Mutating a minibinder against a bacterial Clp R domain

The target was a bacterial Clp R domain-containing protein: MFERFTDHARRVMATANKQAQELGHYRIGTEHVFLGLLKQDAGTGWKILKDRGVDIDKMLGEIEQFLKLKAKPEPAADSRIPGTPSAVKVVQYALEEARALKHNHIGTEHLLLGLLRETDGVAAQALANMGIKLEEVRESLS

The starting design was a 66-residue minibinder: EEEEDEELIEFLEEVREFLKETREDPEEDIEFLEDMFEFLYEVVKNPKDKLELEKIFFETVKELLE

Folding the sequences together gives this model.
Amino acid sequence: MFERFTDHARRVMATANKQAQELGHYRIGTEHVFLGLLKQDAGTGWKILKDRGVDIDKMLGEIEQFLKLKAKPEPAADSRIPGTPSAVKVVQYALEEARALKHNHIGTEHLLLGLLRETDGVAAQALANMGIKLEEVRESLS
Amino acid sequence: EEEEDEELIEFLEEVREFLKETREDPEEDIEFLEDMFEFLYEVVKNPKDKLELEKIFFETVKELLE
């Protein structure tokens, strides 16, 4: 699953899918992808957040609380859950960033850039509150 | 609205070009293509655009298997 993602990026997306499934959500939203990123304790994207002073535990708690408010009584039946329009855009932006950098695989750094570029999804508000700027992250990867 | 579907078609075309440019294992690349297709297919609203996505998908599979 997600074979052109790095190992860490695959774990982000697998975590996102598992959380959506367990909570009875029928679509993977930007909040599930962001949750997956925050739950990794490795990978370039996670390290960028840590190095820039993001309180990972606090942010994780906030996203988890939001997701549990939306929980449904029964898990989703599907093993592969499709994305919301905003989550699809996150992955699209991540691919664009990887191609621009001439990378053959999509890493957690590209998913982070995608999350920062996408402004309509649920994660956008949390990302804006972090004070992390898209341009600064993009430059650090060039 | 209908312009959003056009962007999703362009996204799958970008996946097609990415796989053509970076070719690795055909079987793994096809699995990635399937995952991308499944991730975005339900977002596309217009039936004609769904047919275009299907066309791109099968053309890409053929290209990866050549």
């Amino acid at each position: 699953m997600f074979e052109r993602f790095t190992d860490h990026a695959r774990r982000v997306m697998a975590t996102a899918n598992k959380q959506a499934q367990e909570l009875g959500h029928y679509r993977i939203g930007t909040e599930h992808v962001f949750l997956g990123l925050l739950k990794q304790d490795a990978g370039t994207g996670w390290k960028i957040l840590k190095d820039r002073g993001v309180d990972i535990d606090k942010m994780l708690g906030e996203i988890e609380q939001f997701l549990k408010l939306k929980a449904k009584p029964e898990p989703a039946a599907d093993s592969r859950i499709p994305g919301t329009p905003s989550a699809v855009k996150v992955v699209q932006y991540a691919l664009e960033e990887a191609r621009a950098l001439k990378h053959n695989h999509i890493g957690t750094e590209h998913l982070l850039l995608g999350l920062l570029r996408e402004t309509d999804g649920v994660a956008a508000q949390a990302l804006a509150n972090m004070g992390i700027k898209l341009e600064e992250v993009r430059e650090s990867l060039s | 609205e209908e312009e959003e579907d056009e962007e999703l078609i362009e996204f799958l075309e970008e996946v097609r070009e990415f796989l053509k440019e970076t070719r690795e294992d055909p079987e793994e690349d096809i699995e990635f293509l399937e995952d991308m297709f499944e991730f975005l297919y339900e977002v596309v609203k217009n039936p004609k655009d769904k047919l275009e996505l299907e066309k791109i998908f099968f053309e890409t599979v053929k290209e990866l298997l050549e």

The site combined a helical stretch of the target, from P85 to R99, with loops carrying F2, E3, R4, R80 and P82. It offered hydrophobic side chains, such as V88 and V91, amid charged ones. The binder met it with two helices and the loop between them.

All structures and binding effects here, however plausible, were computed and not measured. Each mutant was made from, and compared with, the best design so far, called the template.

The first mutant paired E14K in helix 1 with E42P in helix 2. E14 sat near the target's similarly charged E96, while E42 only grazed target R27 and P82. When both mutations were introduced, predicted binding improved, and this became the template. K14 formed a salt bridge with target E96, and P42 rested against target P82. Either the relief of repulsion or the added packing could have been responsible.

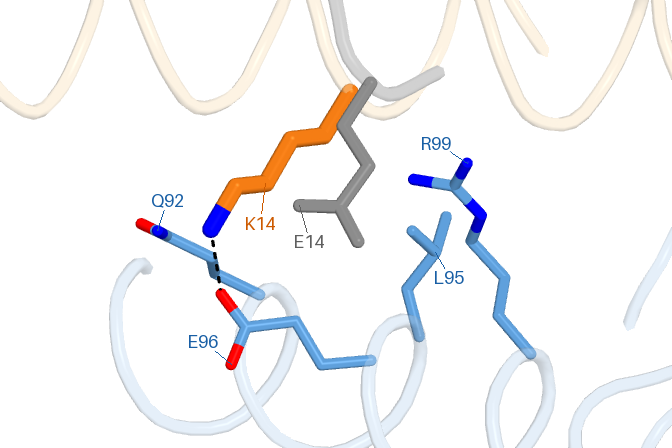
E14K beside target Q92, L95, E96 and R99, with the old side chain gray, the new one orange and target residues blue. Each close-up shows one of several predicted models, with close polar atoms joined by dashes; the discussion ignores those that don't recur across predictions.

E31S changed a helix 2 glutamate lying close to another acid, target E3. With it included, the binder was predicted to outbind the template, so it was kept. The serine hydrogen-bonded to that same E3, although binder K14 lost its salt bridge. Replacing a repelling charge with a small, neutral hydroxyl group probably suited this acidic spot.

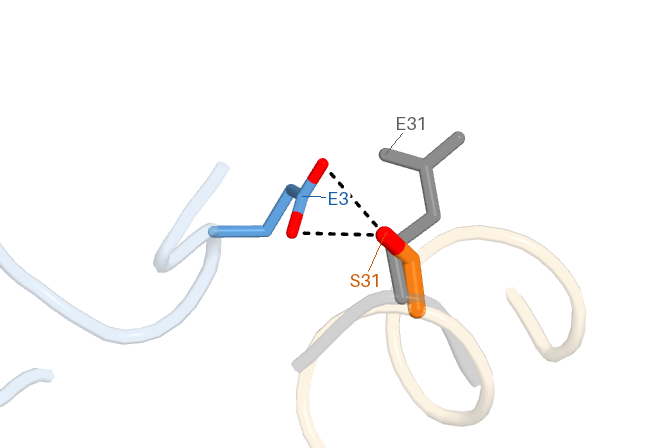
E31S beside target E3.

V43F enlarged a helix 2 valine that lay against target P85. The computed verdict on binding was strongly unfavorable, and the valine stayed. The phenylalanine reached target R27, P82, G83, T84 and P85. Those broader contacts did not explain the loss, though a rigid ring may have been awkward to accommodate there.

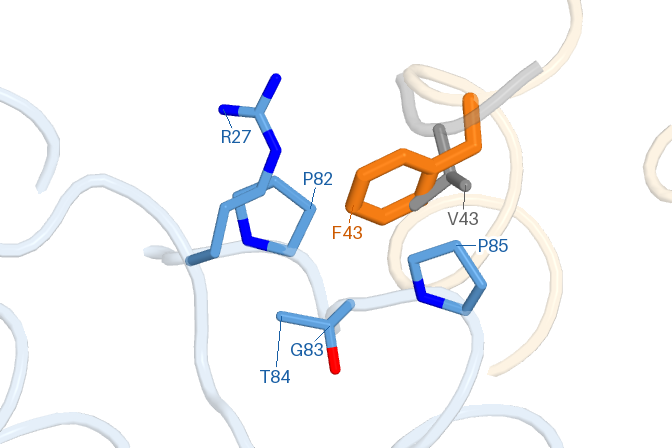
V43F with target R27, P82, G83, T84 and P85.

F32Y added a hydroxyl to a helix 2 ring nestled against target F2, R4 and F5. For this mutant, predicted binding strength shrank sharply. The tyrosine kept the same partners, but nearby, binder S31 lost its hydrogen bond to target E3 and binder D35 its packing against target F2. The site may have had little room for an extra polar group.

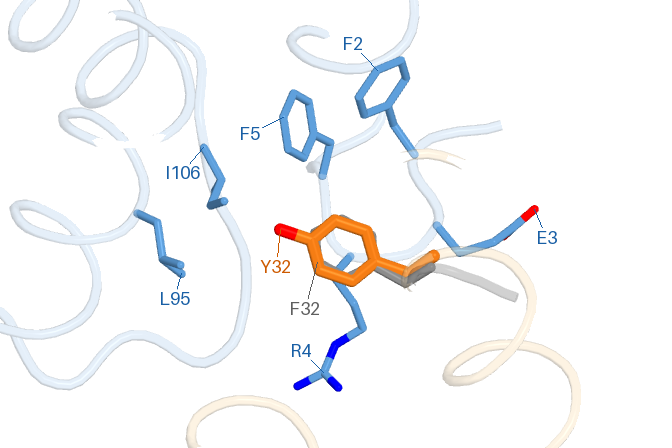
F32Y among target F2, E3, R4, F5, L95 and I106.

E21K reversed the charge of a helix 1 residue that formed a salt bridge with target R99. With it, the binder was expected to grip the target far worse. No reliable bound arrangement emerged, so there were no new contacts to read. Repulsion between lysine and arginine was a plausible cause.

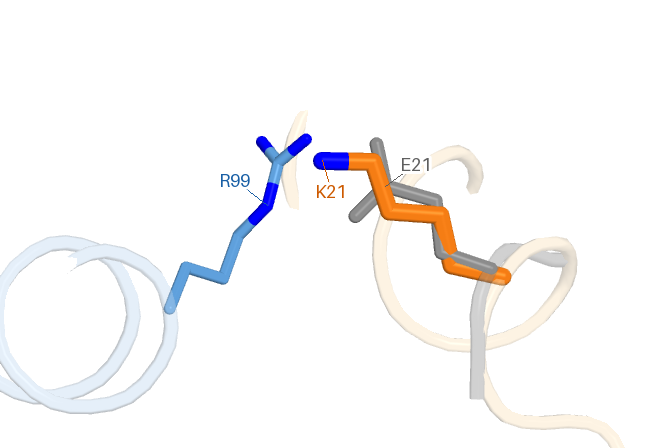
E21K near target R99, with the mutant laid onto the template's pose.

L40W put a bulky tryptophan in place of a helix 2 leucine touching target V88. Were the binder to adopt it, the predicted result would be a large loss of binding. This mutant could not be placed on the target with confidence either. The double ring was perhaps too big for the space the leucine occupied.

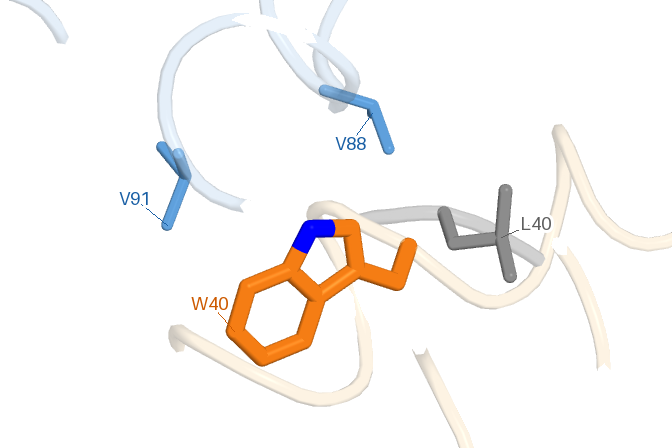
L40W beside target V88 and V91.

F11H altered a helix 1 phenylalanine lying across target V88, V91 and Q92. When it entered the template, modelled binding weakened greatly. The histidine touched target V88, K89 and Q92 and hydrogen-bonded to Q92, but no longer reached V91. A new polar bond apparently could not replace the larger, more hydrophobic ring.

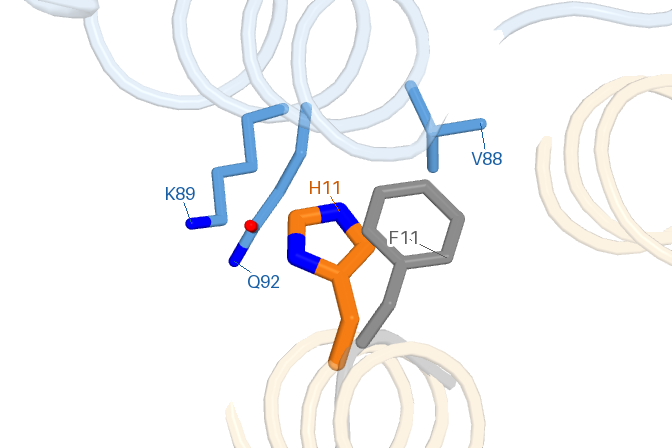
F11H with target V88, K89 and Q92, the old binder laid onto the new pose.

F32A removed the helix 2 ring that met target F2, R4 and F5. As long as it carried this mutation, the binder was predicted to fall far short of the template. Of those partners, alanine retained only R4. Together with the tyrosine result, this suggested a position that needed filling, and with a wholly nonpolar side chain.

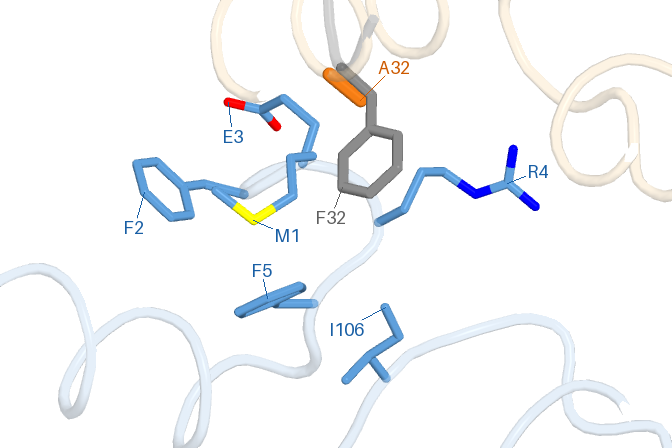
F32A among target M1, F2, E3, R4, F5 and I106.

E38A trimmed a helix 2 glutamate that formed a salt bridge with target R80. The predicted effect on binding was heavily unfavorable. Alanine still touched the arginine but could not pair with its charge, and the binder shifted, its F11 leaving target V88 and Q92. The salt bridge may have helped hold this template in position.

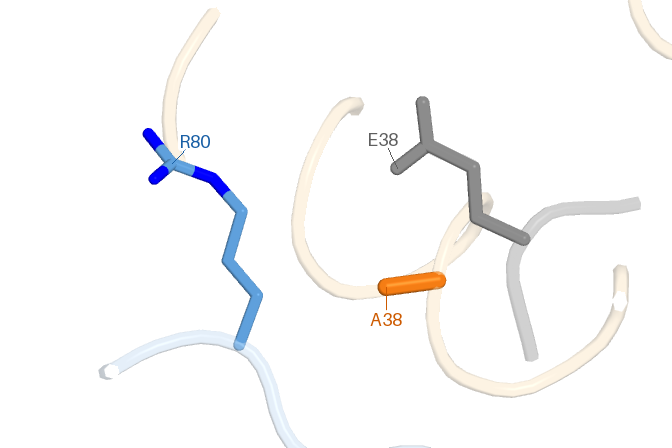
E38A beside target R80.

F39N replaced a helix 2 ring surrounded by target M13, I28, P82, G83, A87, V88 and V91, at a position whose backbone also hydrogen-bonded to that of G83. Computed binding strength fell steeply, and the mutant had no dependable placement on the target. A small polar amide was probably a poor filler for this largely hydrophobic pocket.

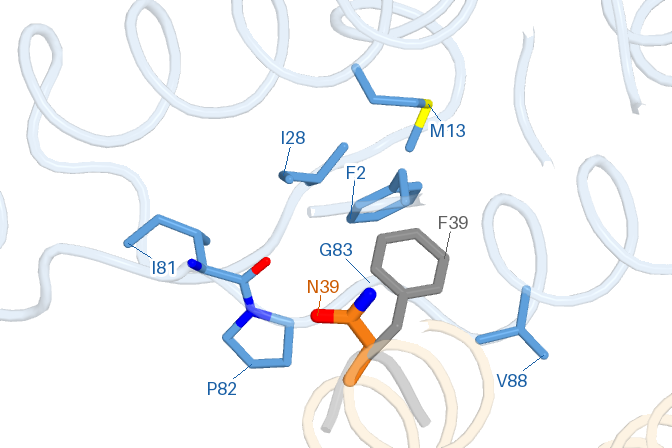
F39N laid onto the template's pose, with target F2, M13, I28, I81, P82, G83 and V88.

L19I and M36L came together. L19 in helix 1 leaned on target R4, and M36 in helix 2 on target F2. With both mutations, the binder's predicted grip was much worse. I19 only brushed target R4, and L36 hardly reached target F2 and V91. Both swaps preserved hydrophobicity but changed branching, so shape likely mattered, though neither could be blamed alone.

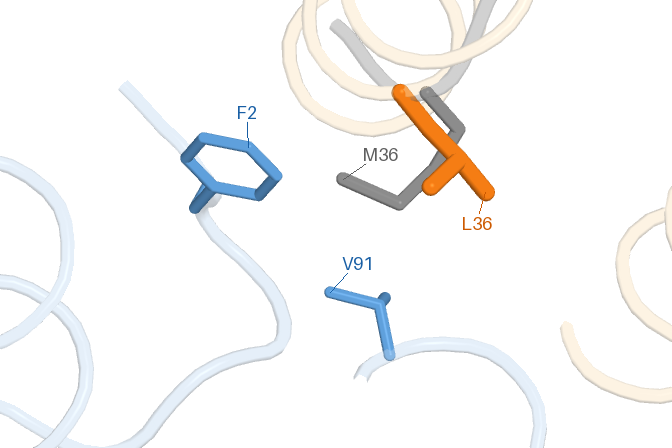
M36L beside target F2 and V91.

E21Q exchanged the glutamate paired with target R99 for a neutral amide of similar size. Taking it on would, by prediction, cost the binder much of its binding. The glutamine made only glancing contact with target R99, and binder E17 lost its own salt bridge to that arginine. As with lysine, the missing negative charge seemed the likely problem.

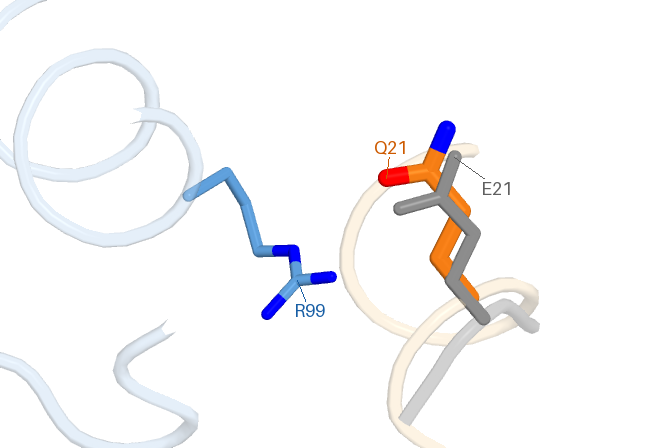
E21Q beside target R99.

E21D shortened that same partner of target R99 by one carbon. When it was introduced, predicted binding improved, and the mutant became the template. The aspartate scarcely touched the arginine in this model, but neighboring binder T22 gained contact with it, along with a backbone hydrogen bond to target R4. A shorter acid may have let the loop settle while preserving a longer-range attraction that lysine and glutamine could not offer.

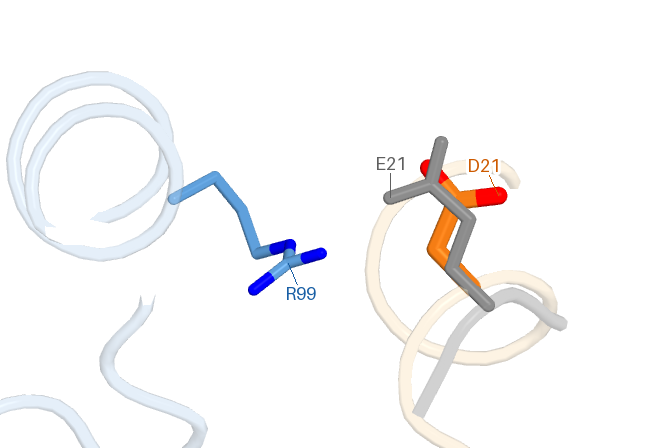
E21D beside target R99.

V43F was tried on this updated template, where the valine touched target T84 and P85. With it included, the binder was expected to underperform the template, and valine was again retained. The ring met target R27, P82 and P85, while binder L8 lost contact with target P85 and binder L40 with target V88. Both trials were consistent with a ring too bulky for this position.

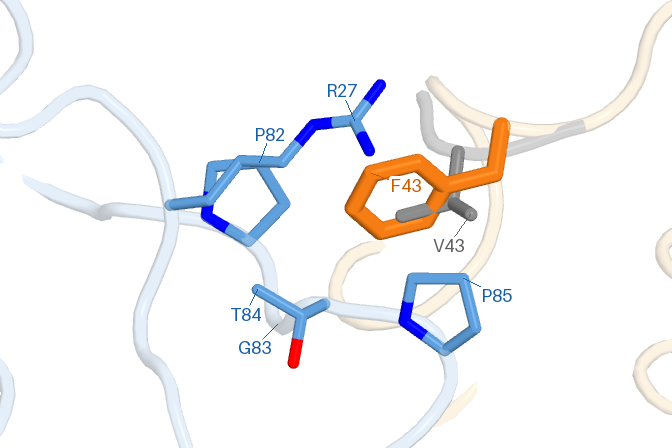
V43F with target R27, P82, G83, T84 and P85.

E7I placed a branched hydrophobic residue early in helix 1, where the glutamate by then only skimmed target K89 and Q92. The computed verdict on binding was favorable, and the mutation was carried forward. Isoleucine settled against target P85 and K89, probably benefiting from the nonpolar proline ring and lysine stem. Binder E4 also gained contact with target P85, and binder E10 a hydrogen bond to target Q92. Binder E38 lost its salt bridge to target R80, so that pairing was apparently dispensable here.

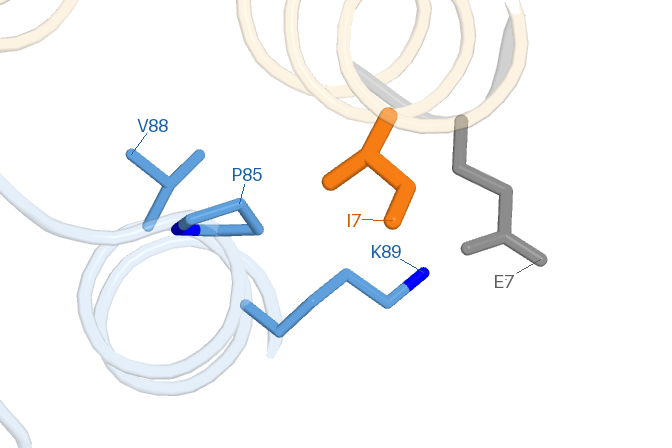
E7I with target P85, V88 and K89.

F11S was combined with E24T. F11 covered target V88, V91 and Q92, while E24, in the loop, made a salt bridge to target R4 and a hydrogen bond to target H105. For this mutant, predicted binding strength declined. Serine held on to target Q92 alone, and threonine made only faint contact with target R4 and N104. Lost hydrophobic cover, lost charge pairing or both could have accounted for the drop.

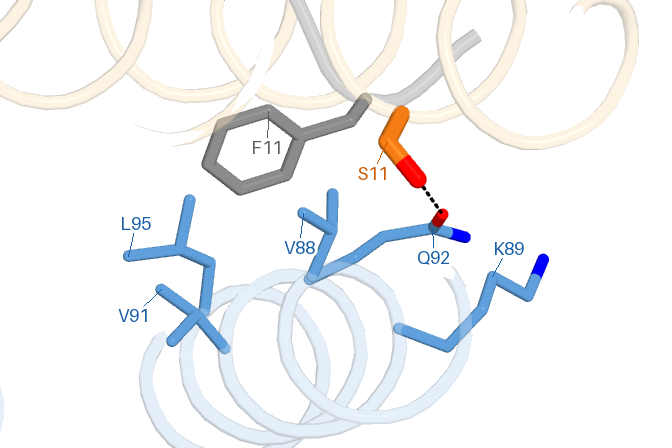
F11S with target V88, K89, V91, Q92 and L95.

E10I and D29L made two acids hydrophobic. E10 in helix 1 had a salt bridge to target K89 and a hydrogen bond to target Q92, and D29 in helix 2 had a salt bridge to target R4. With the pair, the modelled grip was far weaker. I10 just grazed target R99, L29 found no steady partner, and the binder moved, pulling its I7 off target P85 and K89. One or both acids may have helped keep the helices aligned on the site.

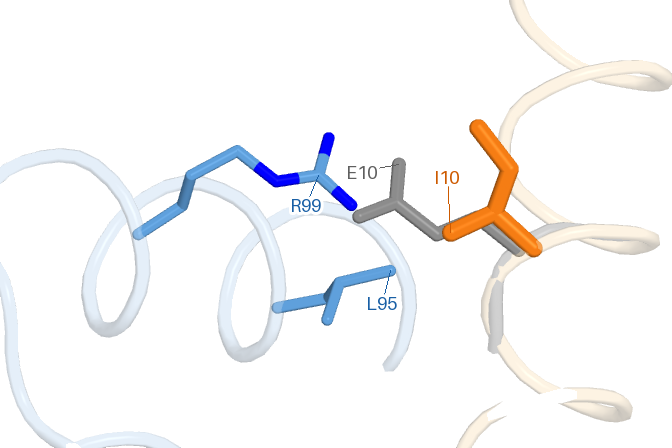
E10I with target L95 and R99, the old binder laid onto the new pose.

E17A came with D35S. E17 in helix 1 lightly touched target R99, while D35 in helix 2 lay against target F2, hydrogen-bonded to its backbone and formed a salt bridge with target R80. Were the binder to take on both, a large loss of binding would be expected. Alanine had no lasting contact, and serine kept the interactions with target F2 but not the salt bridge. Losing that bridge was a plausible cause, though the two mutations were not separated.

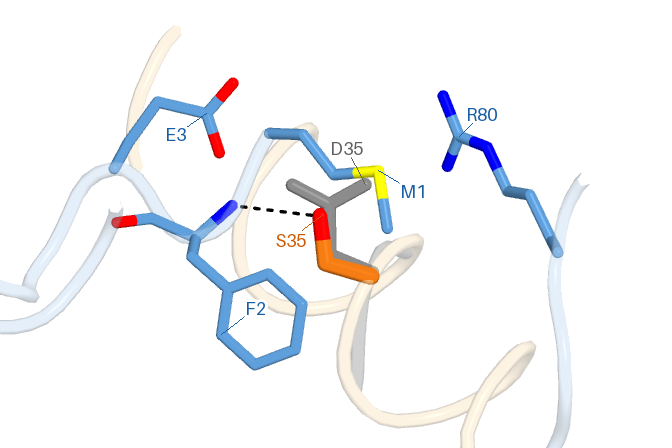
D35S with target M1, F2, E3 and R80.

The best design carried E7I, E14K, E21D, E31S and E42P. It had a confidently modelled interface, in which binder D21 did form a salt bridge with target R99, and it was predicted to bind far better than the starting design.

Its sequence was: EEEEDEILIEFLEKVREFLKDTREDPEEDISFLEDMFEFLYPVVKNPKDKLELEKIFFETVKELLE

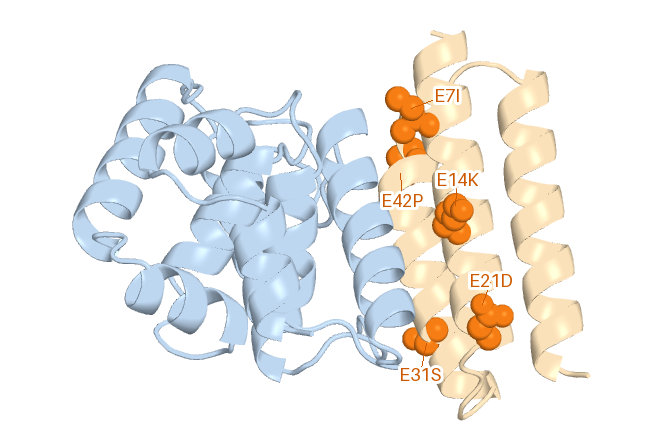
The whole final complex, with the target pale blue, the binder pale orange and the side chains that differ from the start as orange spheres.

For this target, the predictions favored an interface built on binder phenylalanines: F11 across target V88 and V91, F32 against target F2, R4 and F5, and F39 in the pocket by target M13 and I28. Binder F18 also made broad contact but was never mutated. Around these rings, they favored moderately sized nonpolar side chains, namely isoleucine at binder position 7, leucine at 40 and valine at 43, with L19 and M36 left as they were.

The predictions also favored acids facing the target's basic residues, most clearly aspartate at binder position 21 near target R99. Evidence for binder E10 near target K89, E24 and D29 near target R4, and D35 near target R80 came only from double mutants, as did that for binder K14 and P42. Glutamate was preferred to alanine at binder position 38, and neutral serine to glutamate at 31, beside target E3. The changes to avoid, on these predictions, were shrinking the central rings or making them polar, putting large aromatics at binder positions 40 or 43, and stripping away the acids that faced the target's arginines.